An aspartate that follows a glycine in a surface loop is the landmark of this site on PRTRC system protein C from Bacteroidota. The binder is an antibody Fv, numbered sequentially along each chain. Structures and outcomes are all computed, not measured, with binding judged from the predicted interfaces.

Target: MAFQVKGAKRKFIIVKDNKKENIELKDPHPNMSHQEVINHYSSQYPELTTANIDGPNMEGDVAVYKFTTVLGTKG

Starting design: VH: EVQLVESGGGLVQPGGSLRLSCAASGYTFSYYLSHWVRQAPGKGLEWIGGILPIYGVIIFSPKFKGRFTISADTSKNTAYLQMNSLRAEDTAVYYCARFRSEDEDSYWGQGTLVTVSS VL: DIQMTQSPSSLSASVGDRVTITCRASSSDDKIKVHWYQQKPGKAPKLLIYSTSNLASGVPSRFSGSRSGTDFTLTISSLQPEDFATYYCQQLYKGHTFGQGTKVEIK

Structure prediction before any mutation:
Amino acid sequence: MAFQVKGAKRKFIIVKDNKKENIELKDPHPNMSHQEVINHYSSQYPELTTANIDGPNMEGDVAVYKFTTVLGTKG
Amino acid sequence: EVQLVESGGGLVQPGGSLRLSCAASGYTFSYYLSHWVRQAPGKGLEWIGGILPIYGVIIFSPKFKGRFTISADTSKNTAYLQMNSLRAEDTAVYYCARFRSEDEDSYWGQGTLVTVSS
Amino acid sequence: DIQMTQSPSSLSASVGDRVTITCRASSSDDKIKVHWYQQKPGKAPKLLIYSTSNLASGVPSRFSGSRSGTDFTLTISSLQPEDFATYYCQQLYKGHTFGQGTKVEIK
Repeated sequence: MAFQVKGAKRKFIIVKDNKKENIELKDPHPNMSHQEVINHYSSQYPELTTANIDGPNMEGDVAVYKFTTVLGTKG
Repeated sequence: EVQLVESGGGLVQPGGSLRLSCAASGYTFSYYLSHWVRQAPGKGLEWIGGILPIYGVIIFSPKFKGRFTISADTSKNTAYLQMNSLRAEDTAVYYCARFRSEDEDSYWGQGTLVTVSS
Repeated sequence: DIQMTQSPSSLSASVGDRVTITCRASSSDDKIKVHWYQQKPGKAPKLLIYSTSNLASGVPSRFSGSRSGTDFTLTISSLQPEDFATYYCQQLYKGHTFGQGTKVEIK
């Protein structure tokens, strides 16, 4: 895209339990913090409101955030 | 032209703190990762971490997380490395750099020497 | 992060020799990209090869890079007097990890 940052990118992933495919979230705006990104998507993905954040971790020139959700309660 | 200039190096006692600066010019600073790399005397290169200011992204090698912090002031086109609880093994030349995995971008400052000694 | 084990740590060679330096990655992931740098005393590293096999602008064609499995190789086809330096690999897929370096010395 003509408006993409040239140096590096970030990527947001909801990590699913078991065999479900992970969900990649589009970066909604370069000025949003990763917490603001969570808030942006929380109505569509309510599980994000309690997600753990793993990242950012570099994969090439991409800073990857993984949001890990808990579907059940463990002691 | 792209330029990176480190400053803030010097002699510091063990347990002390020091802040290094990397002044960038010739490009849109906030759009690129600014990396910190160090090299102890007679030793190899060691990646410390970096900052991507437009997203507020800070990344670290696991070895350095905790004692070192990275920040930037986009109004000054400057990245910072804050080093705390310094030890003799932190004695090194510290470089700031802009590099990418997929192309030949490779811009390095001249380095700034940090000496941690009684 | 992916670790790079670089060998040899040093070598002695004569002008005109073919020199081969290897970095072995701790992972076989096909997405691993490796840069090769030359460093002379008191200077910042200079990029020679980017993304495993691409020659950087202004670098002589006697330098080349390749990959076989987990082994990444820098080759100097005919060593020149200006090539006596220390060489580093850097992987740029998971972390930005450098090899330990190879000092190339005149025999």

That aspartate is target Asp61. Initially, heavy CDR-H3 and light CDR-L3 meet it and its neighbours Glu59 and Gly60, while heavy CDR-H1 and CDR-H2 cover the target's Val5 to Ala8, Arg10, Pro30, Pro56 and Met58.

## Heavy 33 and 55

When introduced into this binder, heavy p.Leu33Ile/p.Tyr55Ile is predicted to impair binding. Heavy Leu33 lies against target Ala8 and Met58, and heavy Tyr55 against Val5, Arg10 and Pro30. The variant cannot be placed reliably, so neither isoleucine can be singled out. The starting sequence remains the working design.

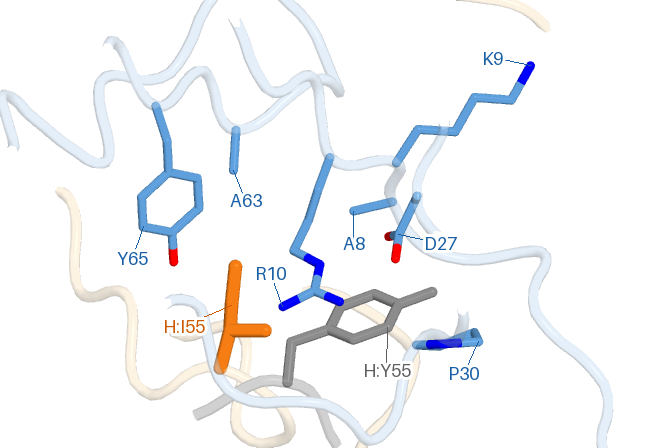
Heavy p.Tyr55Ile near target Arg10 and Pro30, with the old side chain gray, the new one orange and target residues blue. Throughout, dashed lines are the polar contacts of just the one model drawn; the description keeps to bonds found in a majority of the models.

## Heavy 55 and 100, light 92

The heavy p.Tyr55Arg/p.Arg100Ser and light p.Leu92Ile change helps predicted binding. The pose shifts, and heavy Arg55 hydrogen-bonds to the backbone of target Ala8 and Pro30, despite the like charge of Arg10 nearby. At heavy 100, serine trades arginine's bonds to the target Lys6 and Gly7 backbone for one to Asp61. Light Ile92 keeps the backbone bond with target Gly60, and heavy Tyr31 gains bonds to Ala8 and Asn31. These polar partners may explain the gain. All three substitutions enter the working design.

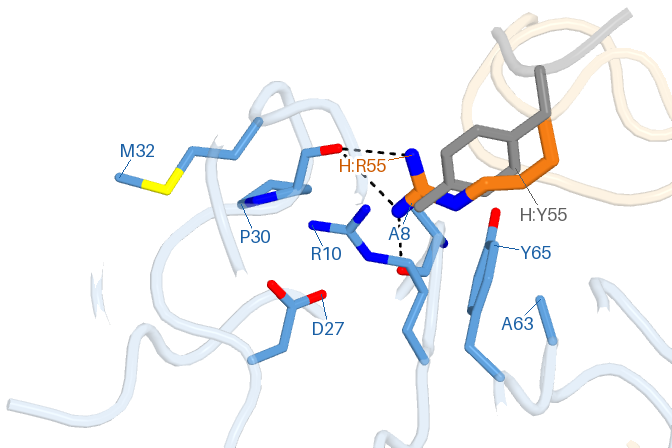
Heavy p.Tyr55Arg among target Ala8, Arg10, Asp27 and Pro30, with the old binder laid onto the new pose.

## Heavy 32 and 100

Should heavy p.Tyr32Arg/p.Ser100Gly be adopted, the target is expected to be held far more weakly. It removes the heavy Tyr32 ring, which rests on target Lys6 and Gly7 and bonds to the Gly7 backbone, along with the serine hydroxyl that reaches Asp61. No dependable pose emerges, and the pair is dropped.

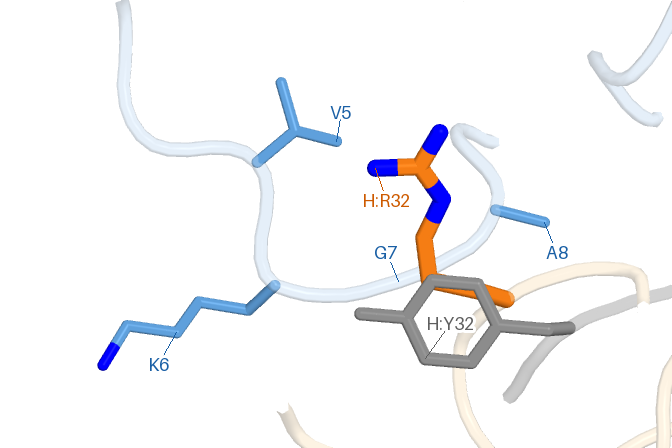
Heavy p.Tyr32Arg beside target Lys6 and Gly7.

## Heavy 28, light 52 and 96

Following heavy p.Thr28Ile and light p.Thr52Ser/p.His96Phe, the modelled complex is more stable. Heavy 28 and light 52 make no lasting target contact before or after. In CDR-L3, light His96 touches target Gly60, and phenylalanine extends that contact to Asp61. Heavy Arg55 also gains a salt bridge with target Asp27. The larger ring is a plausible contributor, though it is not tested alone. All three are carried forward.

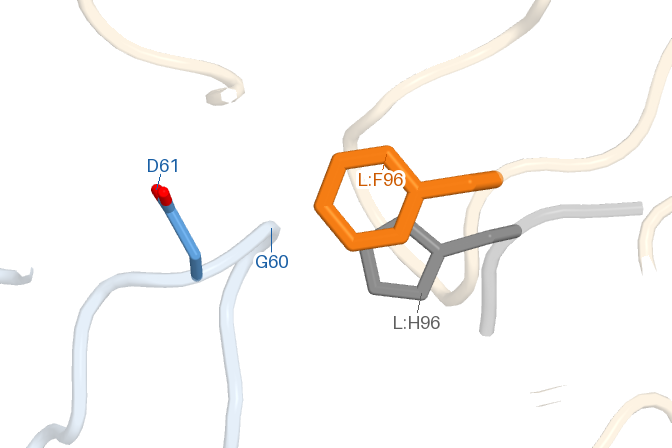
Light p.His96Phe against target Gly60 and Asp61.

## Heavy 55 and 101, light 96

Binding-wise, the heavy p.Arg55Tyr/p.Ser101Met and light p.Phe96Leu variant is predicted to be badly impaired. Heavy Tyr55 lies along target Lys9 and Arg10 but loses the Asp27 salt bridge and Pro30 bond. Heavy Met101 holds target Asp61 through its backbone, with no hydroxyl to add, and light Leu96 loses steady contact. Weakening both patches together probably explains the fall. The working design stands.

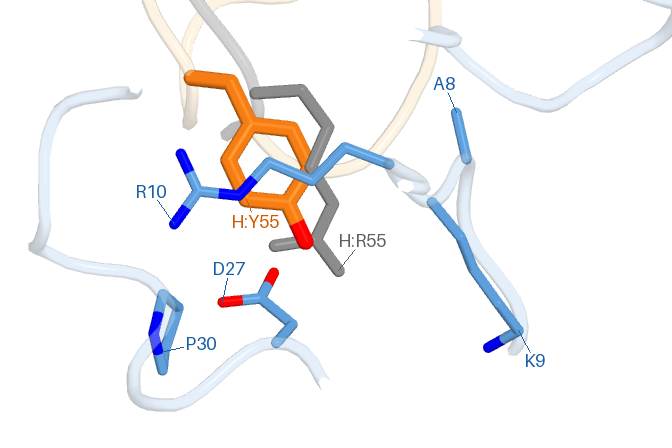
Heavy p.Arg55Tyr near target Lys9, Arg10 and Asp27, with the old binder laid onto the new pose.

## Heavy 33 and 100, light 31

The thing to know about heavy p.Leu33Tyr/p.Ser100Thr and light p.Lys31Met is that it greatly weakens the predicted interaction. Heavy Leu33 and Ser100 both meet target Asp61, and light Lys31, in CDR-L1, pairs with Glu59. Methionine cannot form that salt bridge, and the bulkier heavy residues might crowd Asp61, but without a trustworthy pose this is conjecture. None is kept.

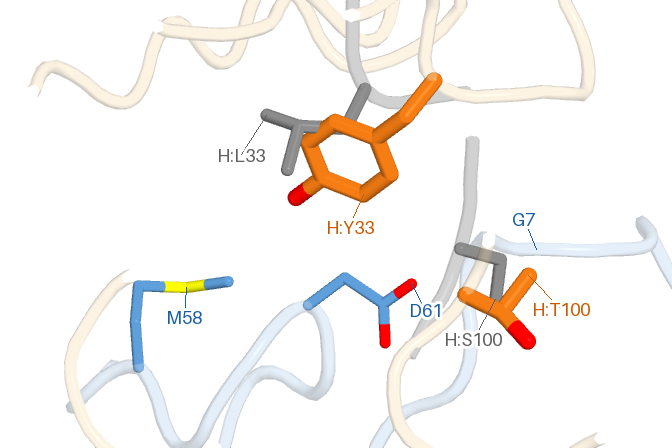
Heavy p.Leu33Tyr/p.Ser100Thr around target Gly7, Met58 and Asp61.

## Heavy 32, 33 and 57

Introduced into the working design, heavy p.Tyr32Trp/p.Leu33Ile/p.Val57Asn severely impairs computed binding. Heavy Trp32 still covers target Lys6 and Gly7 but loses tyrosine's bond to the Gly7 backbone, while heavy Ile33 retains the Asp61 contact. Heavy Asn57 only grazes target Pro56 and Met58, nonpolar residues that presumably suit valine better. The set is discarded.

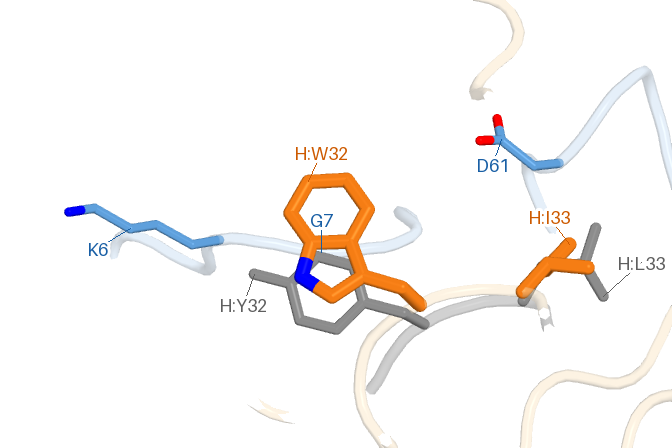
Heavy p.Tyr32Trp/p.Leu33Ile beside target Lys6, Gly7 and Asp61.

## Heavy 54 and 100, light 93

The heavy p.Ile54Leu/p.Ser100Leu and light p.Tyr93Ser change is roughly neutral for predicted binding. Heavy 54 loosens its contact with target Pro30. Heavy Leu100 exchanges the Asp61 hydrogen bond for close contact with target Lys6, Gly7 and Asp61. Light Ser93 loses the ring's contact with target Glu59 but preserves the Gly60 backbone bond, which needs no particular side chain. Gains and losses may cancel, and the working design is unchanged.

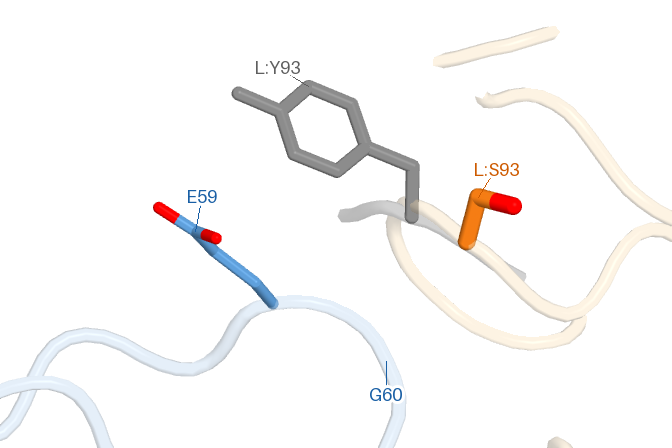
Light p.Tyr93Ser beside target Glu59 and Gly60.

## Heavy 31, 57 and 100

With heavy p.Tyr31Phe/p.Val57Gly/p.Ser100Glu adopted, the target is expected to be held much more weakly. Heavy Phe31 keeps target Val5 and the Ala8 backbone bond but lacks the hydroxyl for Asn31. Heavy Gly57 scarcely reaches target Pro56 and Met58, and heavy Glu100 puts a negative charge beside Asp61 in place of a hydrogen bond. Each could be costly, and none is retained.

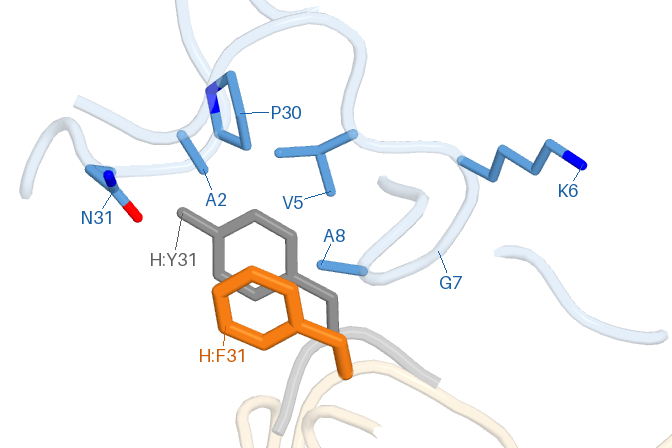
Heavy p.Tyr31Phe among target Val5, Ala8 and Asn31.

## Heavy 52 and 102

Following heavy p.Leu52Phe/p.Glu102Asp, the complex is predicted to be more stable. Heavy Leu52 touches target Ala8, whereas phenylalanine spans Ala8 and Met58. The shorter heavy Asp102 gives up target Val62 and remains near the like charge of Asp61, but forms a salt bridge with Lys9. Heavy Ser100 also bonds to Lys9, and heavy Asp103 pairs with target Lys6. Fuller nonpolar contact and better charge pairing may both contribute. Both substitutions join the working design.

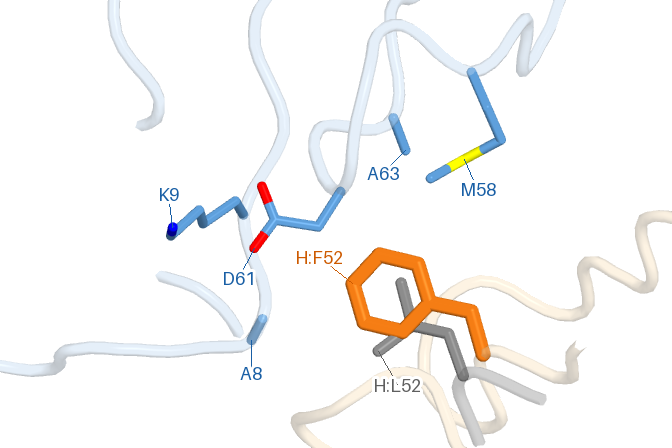
Heavy p.Leu52Phe with target Ala8 and Met58.

## Heavy 54 and 59, light 92

For modelled binding, the heavy p.Ile54Val/p.Ile59Arg and light p.Ile92Arg variant is greatly impaired. Heavy Ile54 and Ile59 rest against target Ala8 and Met58 respectively, and light Ile92 just brushes Gly60. Arginine may be a poor partner for the methionine, but the variant's placement is too uncertain to tell. The working design stays.

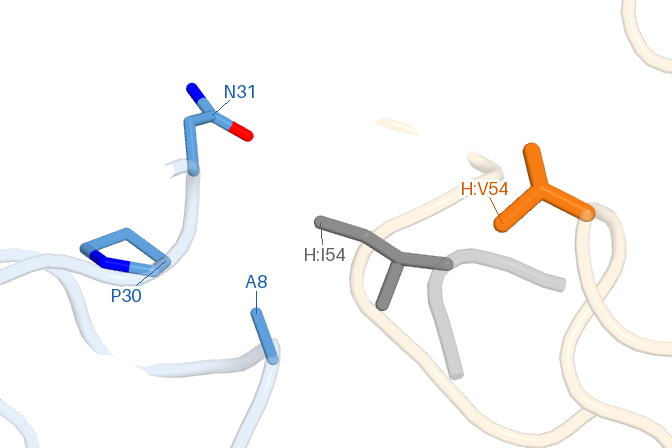
Heavy p.Ile54Val near target Ala8, Pro30 and Asn31, with the variant laid onto the earlier pose.

## Heavy 32, 52 and 57

The main point about heavy p.Tyr32Trp/p.Phe52Lys/p.Val57Leu is that it sharply weakens the computed interaction. It removes the heavy Tyr32 hydroxyl near target Gly7, puts a charge where heavy Phe52 meets Ala8 and Met58, and enlarges heavy Val57 beside Pro56. Burying a lysine could be expensive, though no reliable pose is available to show it. These are left behind.

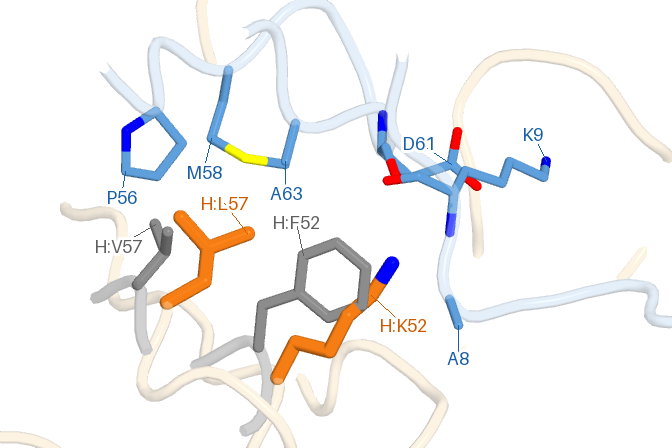
Heavy p.Phe52Lys/p.Val57Leu near target Ala8, Pro56 and Met58, with the variant laid onto the earlier pose.

## Heavy 32, light 96

In this binder, heavy p.Tyr32Arg with light p.Phe96Tyr is predicted to impair binding severely. Light Tyr96, where phenylalanine simply touches target Gly60, reaches Met58 and bonds to Asp61 and the Gly60 backbone. But the pose shifts: heavy Arg32 leaves target Gly7 for Lys6, and heavy Tyr31 loses Gly7 and Ala8, moving toward Phe3. The new bonds apparently cannot repay this slip along the loop, and neither substitution is kept.

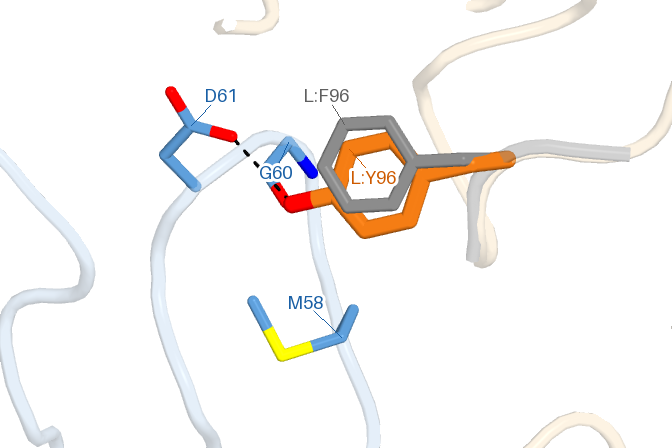
Light p.Phe96Tyr near target Met58, Gly60 and Asp61, with the old binder laid onto the new pose.

## Heavy 31, 54 and 103

The heavy p.Tyr31Ile/p.Ile54Gly/p.Asp103Tyr change hurts predicted binding badly. Heavy Tyr31 contacts target Val5, Gly7, Ala8, Pro30 and Asn31, heavy Ile54 touches Ala8, and heavy Asp103 pairs with Lys6. Losing the ring, the nonpolar side chain and the charge together leaves no convincing pose, so their shares are unknown. The working design is retained.

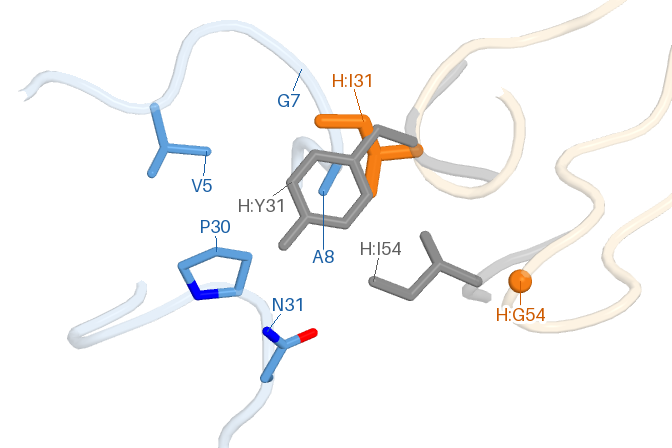
Heavy p.Tyr31Ile/p.Ile54Gly near target Val5, Ala8, Pro30 and Asn31, with the variant laid onto the earlier pose.

## Heavy 55 and 100, light 31

Should heavy p.Arg55Tyr/p.Ser100Ile and light p.Lys31Asn be adopted, the target is expected to be held more weakly. Heavy Tyr55 keeps the target Ala8 backbone bond but forfeits Asp27 and Pro30. Heavy Ile100 touches target Lys6 instead of bonding to Lys9 and Asp61, and light Asn31 loses the Glu59 salt bridge. The missing polar links are the likely cause, and the set is not taken up.

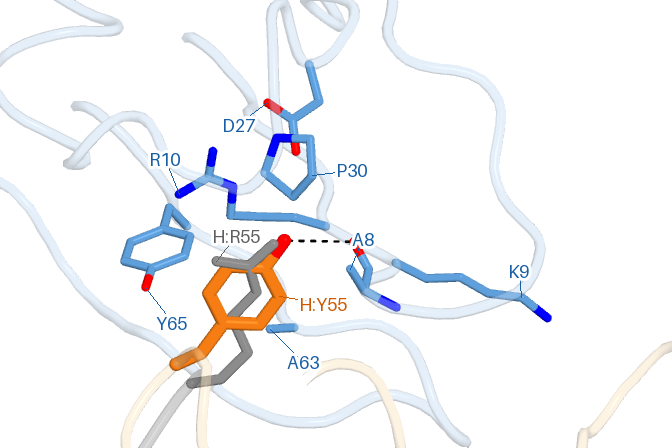
Heavy p.Arg55Tyr among target Ala8, Arg10, Asp27 and Pro30.

## What the target wants

The best design overall carries heavy p.Thr28Ile/p.Leu52Phe/p.Tyr55Arg/p.Arg100Ser/p.Glu102Asp and light p.Thr52Ser/p.Leu92Ile/p.His96Phe. It is predicted to bind far better than the start, with a confidently modelled interface.

Final design: VH: EVQLVESGGGLVQPGGSLRLSCAASGYIFSYYLSHWVRQAPGKGLEWIGGIFPIRGVIIFSPKFKGRFTISADTSKNTAYLQMNSLRAEDTAVYYCARFSSDDEDSYWGQGTLVTVSS VL: DIQMTQSPSSLSASVGDRVTITCRASSSDDKIKVHWYQQKPGKAPKLLIYSSSNLASGVPSRFSGSRSGTDFTLTISSLQPEDFATYYCQQIYKGFTFGQGTKVEIK

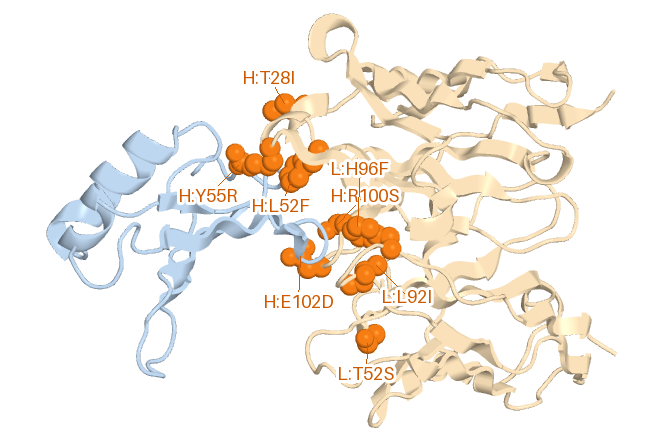
The final complex, with the target pale blue, the binder pale orange and side chains that differ from the start as orange spheres.

Because substitutions come in groups, these preferences are inferences. The predictions favor tyrosines at heavy 31 and 32, combining ring contact with hydrogen bonds around target Gly7, Ala8 and Asn31. They favor nonpolar side chains over target Ala8, Pro56 and Met58, namely heavy Phe52, Ile54, Val57 and Ile59, with heavy Leu33 beside Asp61 and light Phe96 at Gly60.

Around these, they favor matched charges: heavy Arg55 for target Asp27, light Lys31 for Glu59, heavy Asp102 for Lys9, and heavy Asp103 and Asp105 for Lys6. Target Asp61 is served by serines at heavy 100 and 101, although leucine at 100 appears tolerable in one combination, as does serine at light 93.

The predictions argue against replacing the heavy 31 or 32 tyrosines, reverting heavy Arg55, putting an acid at heavy 100, or bringing charged or polar side chains against target Pro56 and Met58.